The target was the lysozyme inhibitor LprI-like N-terminal domain-containing protein from Advenella kashmirensis.

Target sequence: MVFAYPGNESYAATQGDMNQAANTDYKKADARLNKVYREVLNKLEASQKTDLKAAQNAWIQYRDLDCKFQSSGAQGGSIQAMLVAGCLTDKTKARADELNTLLQCQEGDVSCVTAP

Starting minibinder sequence: QEITEERLAKMTDKERVQLADEIITKADIERAREFREALLRYLEKNKPSSLRRAFIARIAKILFAFLKIKAQ

All structures and binding outcomes described here were predicted by computation, and none was measured.

The first design carried V17T and F55W, which according to the structural model decreased binding to the target. In the binder's second helix, Val17 had rested against the target's Ala74, Ile79 and Leu83, and the more polar threonine lost Leu83. In the fourth helix, tryptophan kept Phe55's contacts with target Gln70 and Leu83 and added Ser71 and Ala74. The broader ring did not rescue the pair, and the starting design remained the incumbent.

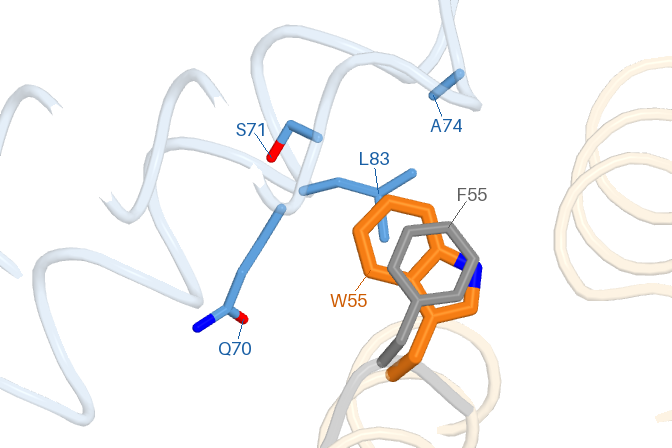
F55W beside target Gln70, Ser71, Ala74 and Leu83, with the old side chain gray, the new one orange and the target's residues blue. Dashes in these pictures mark polar contacts in a single prediction; the description keeps to bonds found in a majority of the models.

In terms of predicted binding, I24M with F66A was a large step backward. Methionine in the second helix retained the target's Met18 and also reached Tyr11. In the fourth helix, however, Phe66 had covered target Thr14 and Met18, and alanine touched only Met18. Although binder Ile62 now met that methionine too, removing the aromatic ring probably left a hydrophobic surface poorly covered.

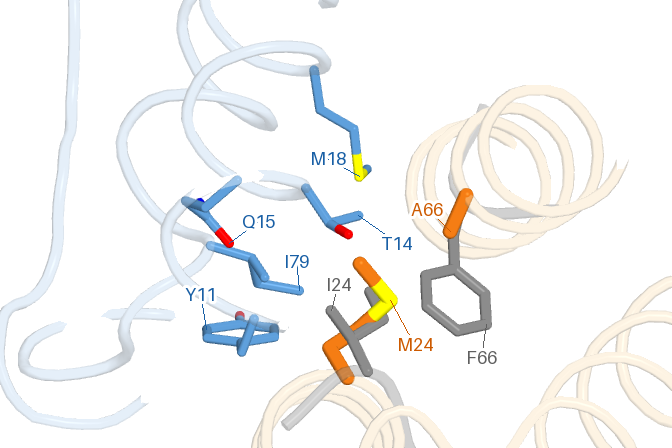
I24M and F66A with target Tyr11, Thr14, Gln15, Met18 and Ile79.

D21I, I24H and R58Y together likely made a far looser binder than the incumbent. The variant could not be placed reliably on the target, so its contacts were unknown. Binder Asp21 had hydrogen-bonded to the side chain and backbone of target Ser78, and Ile24 had touched Met18. Arg58, in the fourth helix, had lain across target Gly86 and Cys87, with a hydrogen bond to Gln70 and a salt bridge to Asp90. Losing both charged anchors at once was a plausible cause.

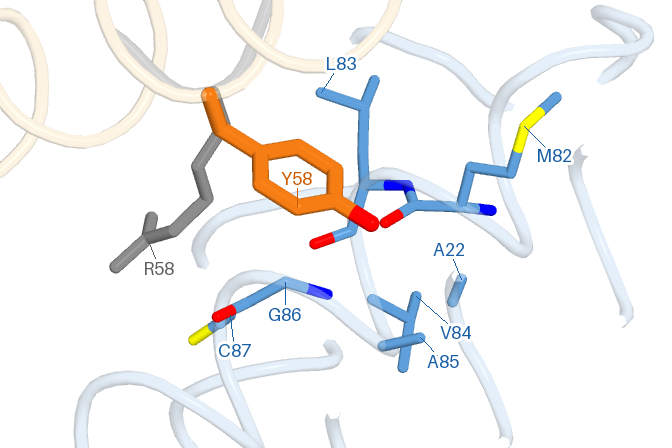
R58Y, with the variant laid onto the earlier design's pose, near target Met82, Leu83, Gly86 and Cys87.

With T25E, L51I and A65Y, the binder's modelled grip on the target tightened. Ala65 in the fourth helix had made no lasting contact, whereas tyrosine lay against target Ala21 and Ala22 and hydrogen-bonded to Asp25. Glu25 in the binder's second helix settled against target Tyr11, which threonine had only grazed, and Ile51 preserved the contact with Gln70. Binder Lys61 also gained a salt bridge to target Asp25, and binder Asp21 a hydrogen bond to the Ile79 backbone. The tyrosine was an attractive explanation, though its share was not isolated. This design became the incumbent.

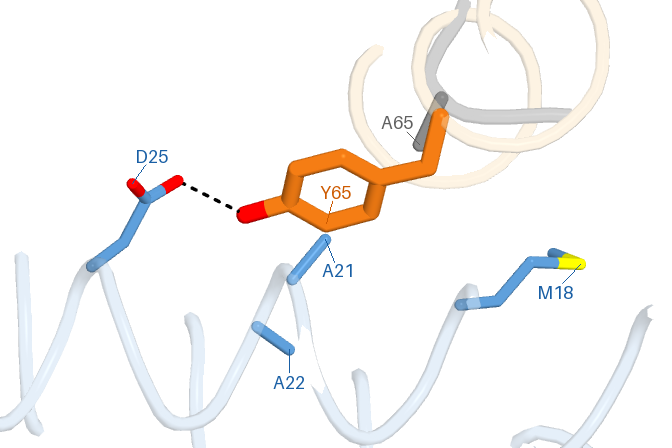
A65Y with target Met18, Ala21, Ala22 and Asp25.

Incorporating D21E and K70M was predicted to boost affinity. Binder Glu21 kept the hydrogen bonds to the backbone of target Ser78 and Ile79 and the contact with Gly77, giving up the bond to the serine side chain while resting against Ile79. The longer acid may have suited this loop's backbone NH groups better. In the fourth helix, Met70 only brushed target Thr14, to which lysine had hydrogen-bonded. The contacts did not clearly explain the gain, but both substitutions passed into the new incumbent.

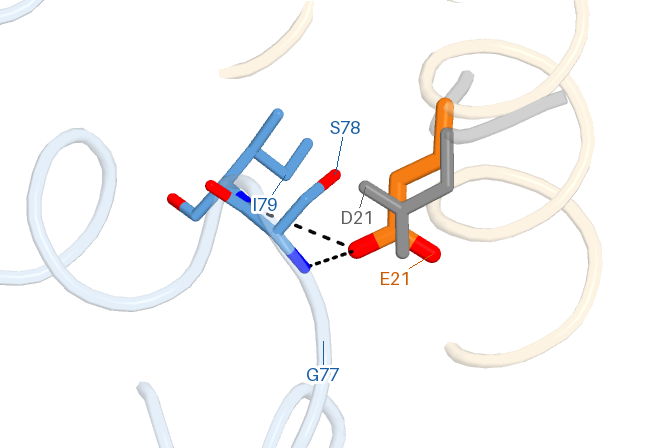
D21E with target Gly77, Ser78 and Ile79.

The binder with R58V and I59M fell far short of the incumbent in predicted binding. Val58 touched target Leu83 and Gly86 but could reproduce neither arginine's hydrogen bond to Gln70 nor its salt bridge to Asp90. Binder Lys61 switched from target Asp25 to Asp90, and Met59 leaned more firmly on Leu83 than isoleucine had. Neither adjustment seemed to compensate for the missing guanidinium group.

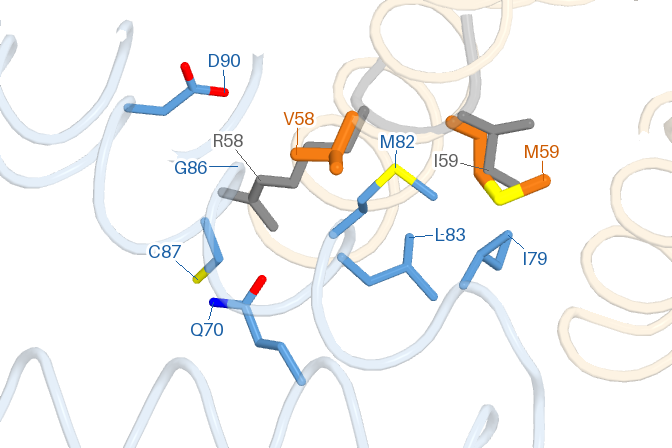
R58V and I59M with target Gln70, Leu83, Gly86, Cys87 and Asp90.

K14E, V17L and I51T decreased binding in the structural model. Leu17 added target Leu83 to valine's contacts, but Glu14, also in the second helix, lost lysine's faint touch on Gly73, and Thr51 in the fourth helix let go of Gln70. Binder Glu21 also lost target Gly77 and its hydrogen bond to the Ile79 backbone. A weaker hold on that loop and on Gln70 may have outweighed the extra hydrophobic contact.

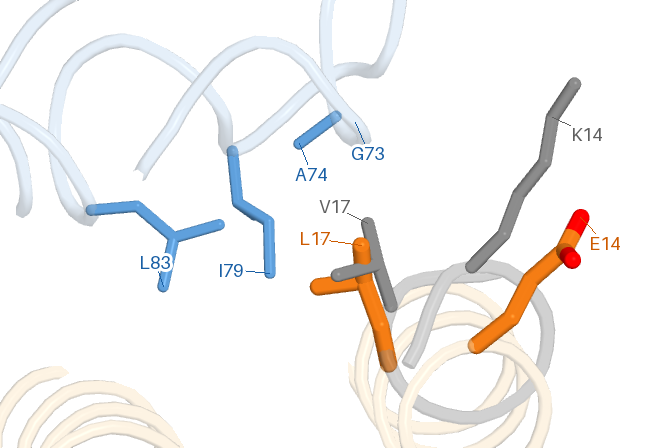
V17L and K14E with target Gly73, Ala74, Ile79 and Leu83.

In terms of computed binding, A27G, F55V and I62V amounted to neither a gain nor a loss. Binder position 27, in a loop, had no persistent target contact with either residue. Val62 in the fourth helix still met target Ile79, Met82 and Leu83, as isoleucine had. Val55 lost Leu83 and only skimmed Gln70, and the salt bridge from binder Lys61 to target Asp25 disappeared. Neither that bridge nor the ring of Phe55 therefore appeared indispensable, but the incumbent was retained.

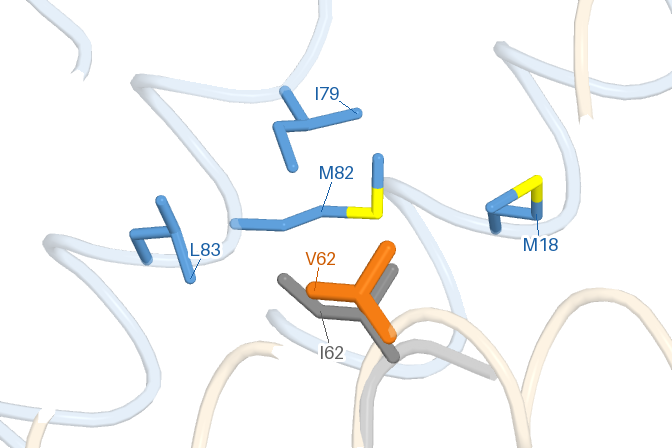
I62V with target Met18, Ile79, Met82 and Leu83.

R58L, K61Q and Y65F likely made the binder much looser. Leu58 covered target Leu83, Gly86 and Cys87 without arginine's polar links to Gln70 and Asp90. Gln61 scarcely reached target Asp25, with which lysine had paired. Phe65 kept tyrosine's contacts with target Met18, Ala21, Ala22 and Asp25 but lacked the hydroxyl for the hydrogen bond. Nonpolar contact thus survived while both target aspartates lost their partners, suggesting that shape alone was insufficient.

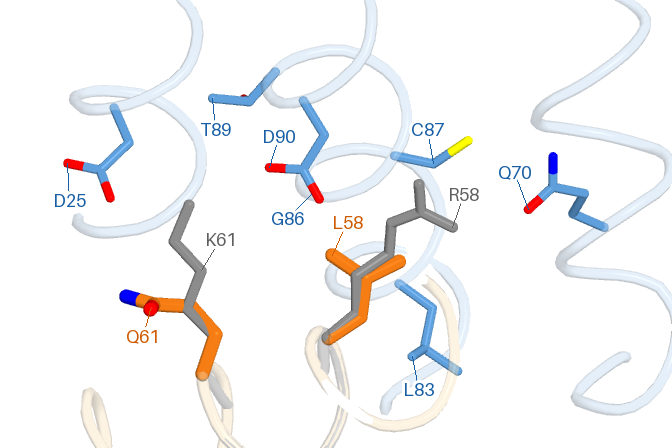
R58L and K61Q with target Asp25, Gln70, Leu83, Gly86, Cys87 and Asp90.

The predicted grip of the variant with R58Y and Y65K loosened greatly. No trustworthy binding arrangement emerged, so the new side chains could not be assigned contacts. The substitutions removed both the binder's cationic partner for target Asp90 and its ring over Met18, Ala21 and Ala22, probably undermining the fourth helix's hold at both places.

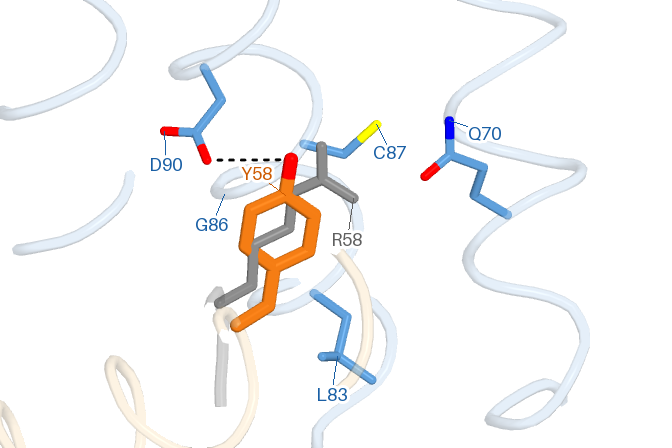
R58Y with target Gln70, Leu83, Gly86, Cys87 and Asp90.

Incorporating E21D, E25T and I62F was expected to reduce affinity sharply. Binder Asp21 lost the hydrogen bonds to the target's loop and only grazed Ile79, while Thr25 still touched Tyr11. Phe62 kept target Ile79 and Met82 but traded Leu83 for Met18. Since aspartate had bonded to the loop in earlier designs, the bulky ring may have shifted the binder enough to break those bonds.

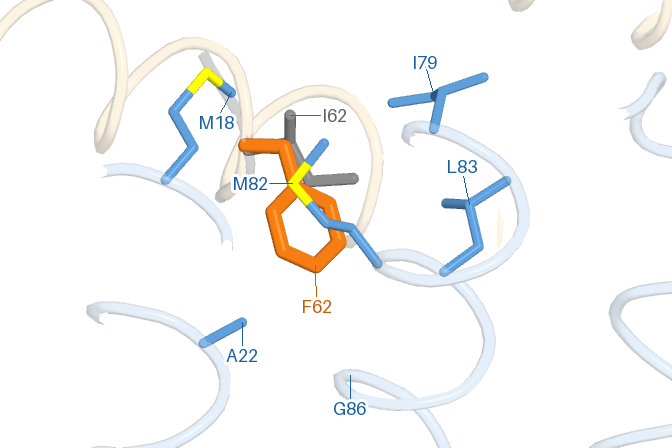
I62F with target Met18, Ile79, Met82 and Leu83.

The binder with K14R and I56L roughly matched the incumbent in predicted binding. Arg14, like lysine, made only glancing contact with target Gly73, and position 56 in the fourth helix engaged the target with neither side chain. Both were conservative substitutions outside the core of the interface, and neither was carried forward.

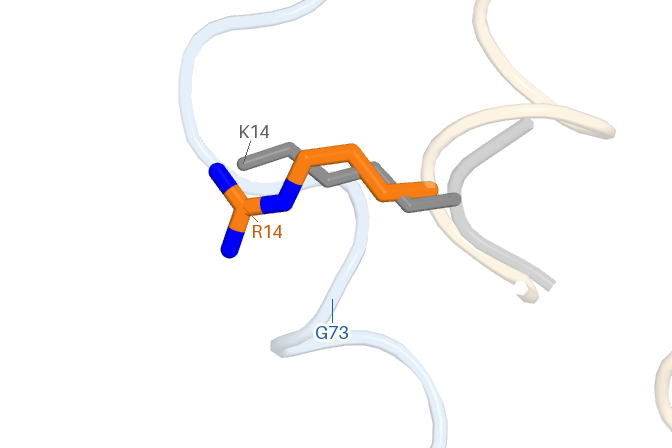
K14R with target Gly73.

According to the structural model, E21D with Y65R greatly decreased binding. This time binder Asp21 held the backbone of target Ser78 and Ile79 and bonded to the serine side chain as well. Arg65 formed a salt bridge with target Asp25 and touched Met18 and Ala21, but lost Ala22. A flexible, charged chain probably covered this largely nonpolar patch less well than a ring, although the shorter acid at position 21 may also have contributed.

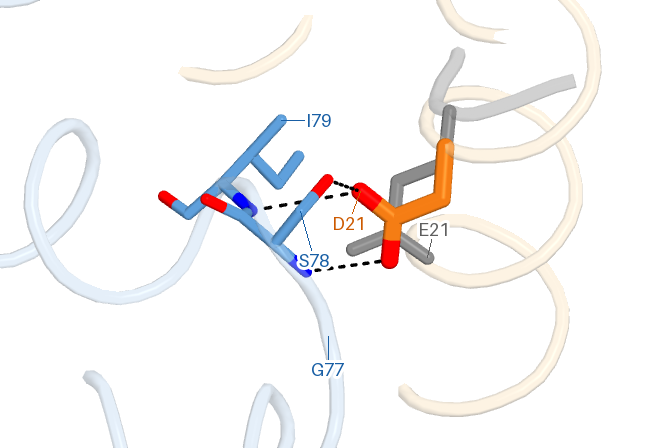
E21D with target Gly77, Ser78 and Ile79.

For predicted binding, F55L with R58Y was a long step back from the incumbent. Leu55 kept target Leu83 but lost Gln70. Tyr58 lay against target Gly86, Cys87 and Asp90, with no salt bridge and no hydrogen bond to Gln70. Because an earlier design had tolerated valine at position 55, the missing arginine was the likelier cause.

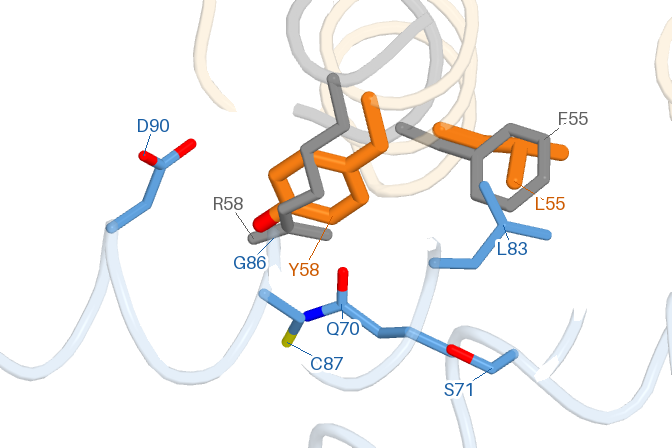
R58Y and F55L with target Gln70, Ser71, Leu83, Gly86, Cys87 and Asp90.

I51V and Y65L likely yielded a looser binder. Val51 maintained the contact with target Gln70. Leu65 still touched target Met18 and Ala21 but no longer reached Ala22 or Asp25, and the hydrogen bond was gone. This pointed to a benefit from tyrosine's length and polar tip beyond simple hydrophobicity.

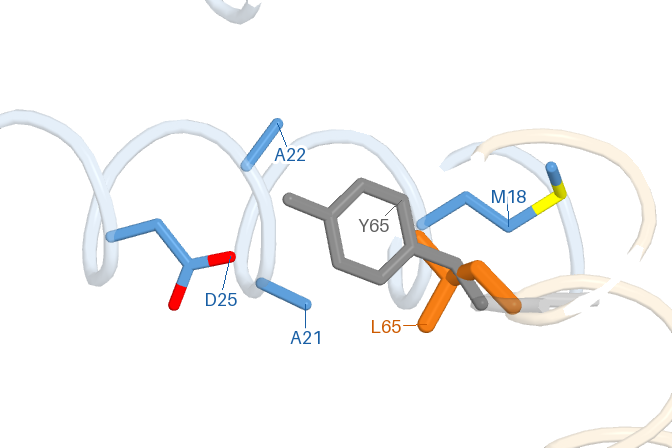
Y65L with target Met18, Ala21, Ala22 and Asp25.

With E25I, I51T and I69Y, the modelled grip loosened. Ile25 still met target Tyr11. In the fourth helix, Tyr69 added target Ala21 to isoleucine's contacts with Asp17 and Met18, and binder Met70 settled onto Thr14. Thr51, however, again failed to hold target Gln70. That recurring loss cast suspicion on threonine, though the other substitutions could not be cleared.

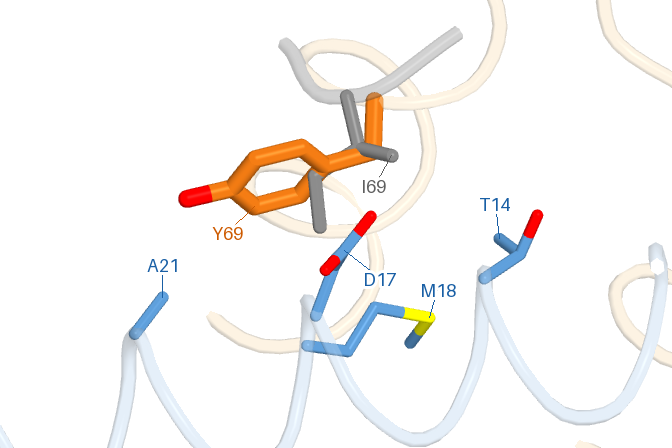
I69Y with target Thr14, Asp17, Met18 and Ala21.

The best design overall was therefore the incumbent carrying D21E, T25E, L51I, A65Y and K70M. It was predicted to bind far better than the starting design, with a confidently modelled interface.

Final sequence: QEITEERLAKMTDKERVQLAEEIIEKADIERAREFREALLRYLEKNKPSSIRRAFIARIAKILFYFLKIMAQ

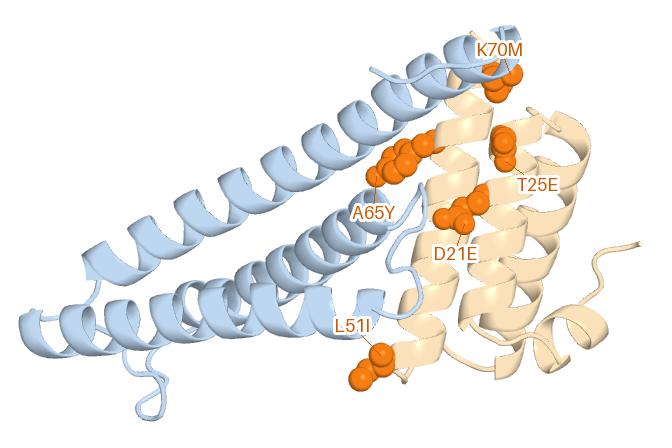
The final complex, with the target pale blue, the binder pale orange and the side chains that differ from the start shown as orange spheres.

The predictions favored a binder with a hydrophobic center and well-placed polar anchors, although substitutions always came in groups and individual roles remained inferences. The most consistent preference was for arginine at binder position 58, joining target Gln70 and Asp90. Tyrosine was favored at 65, covering target Met18, Ala21 and Ala22 and bonding to Asp25. So was an acid at 21, preferably glutamate, holding the backbone of target Ser78 and Ile79.

Between these anchors, the predictions favored modest aliphatic side chains at binder positions 17 and 62, against the target patch formed by Ala74, Ile79, Met82 and Leu83. Binder Ile24, Phe66 and Ile69 surrounded target Met18, Glu25 rested on Tyr11, and Ile51 met Gln70. Positions 14, 27, 55, 56 and 61 appeared more forgiving. The changes to avoid, on these predictions, were replacing Arg58 with an uncharged residue, exchanging Tyr65 for a basic or aliphatic one, truncating Phe66, putting a bulky ring at 62, and placing threonine at 51.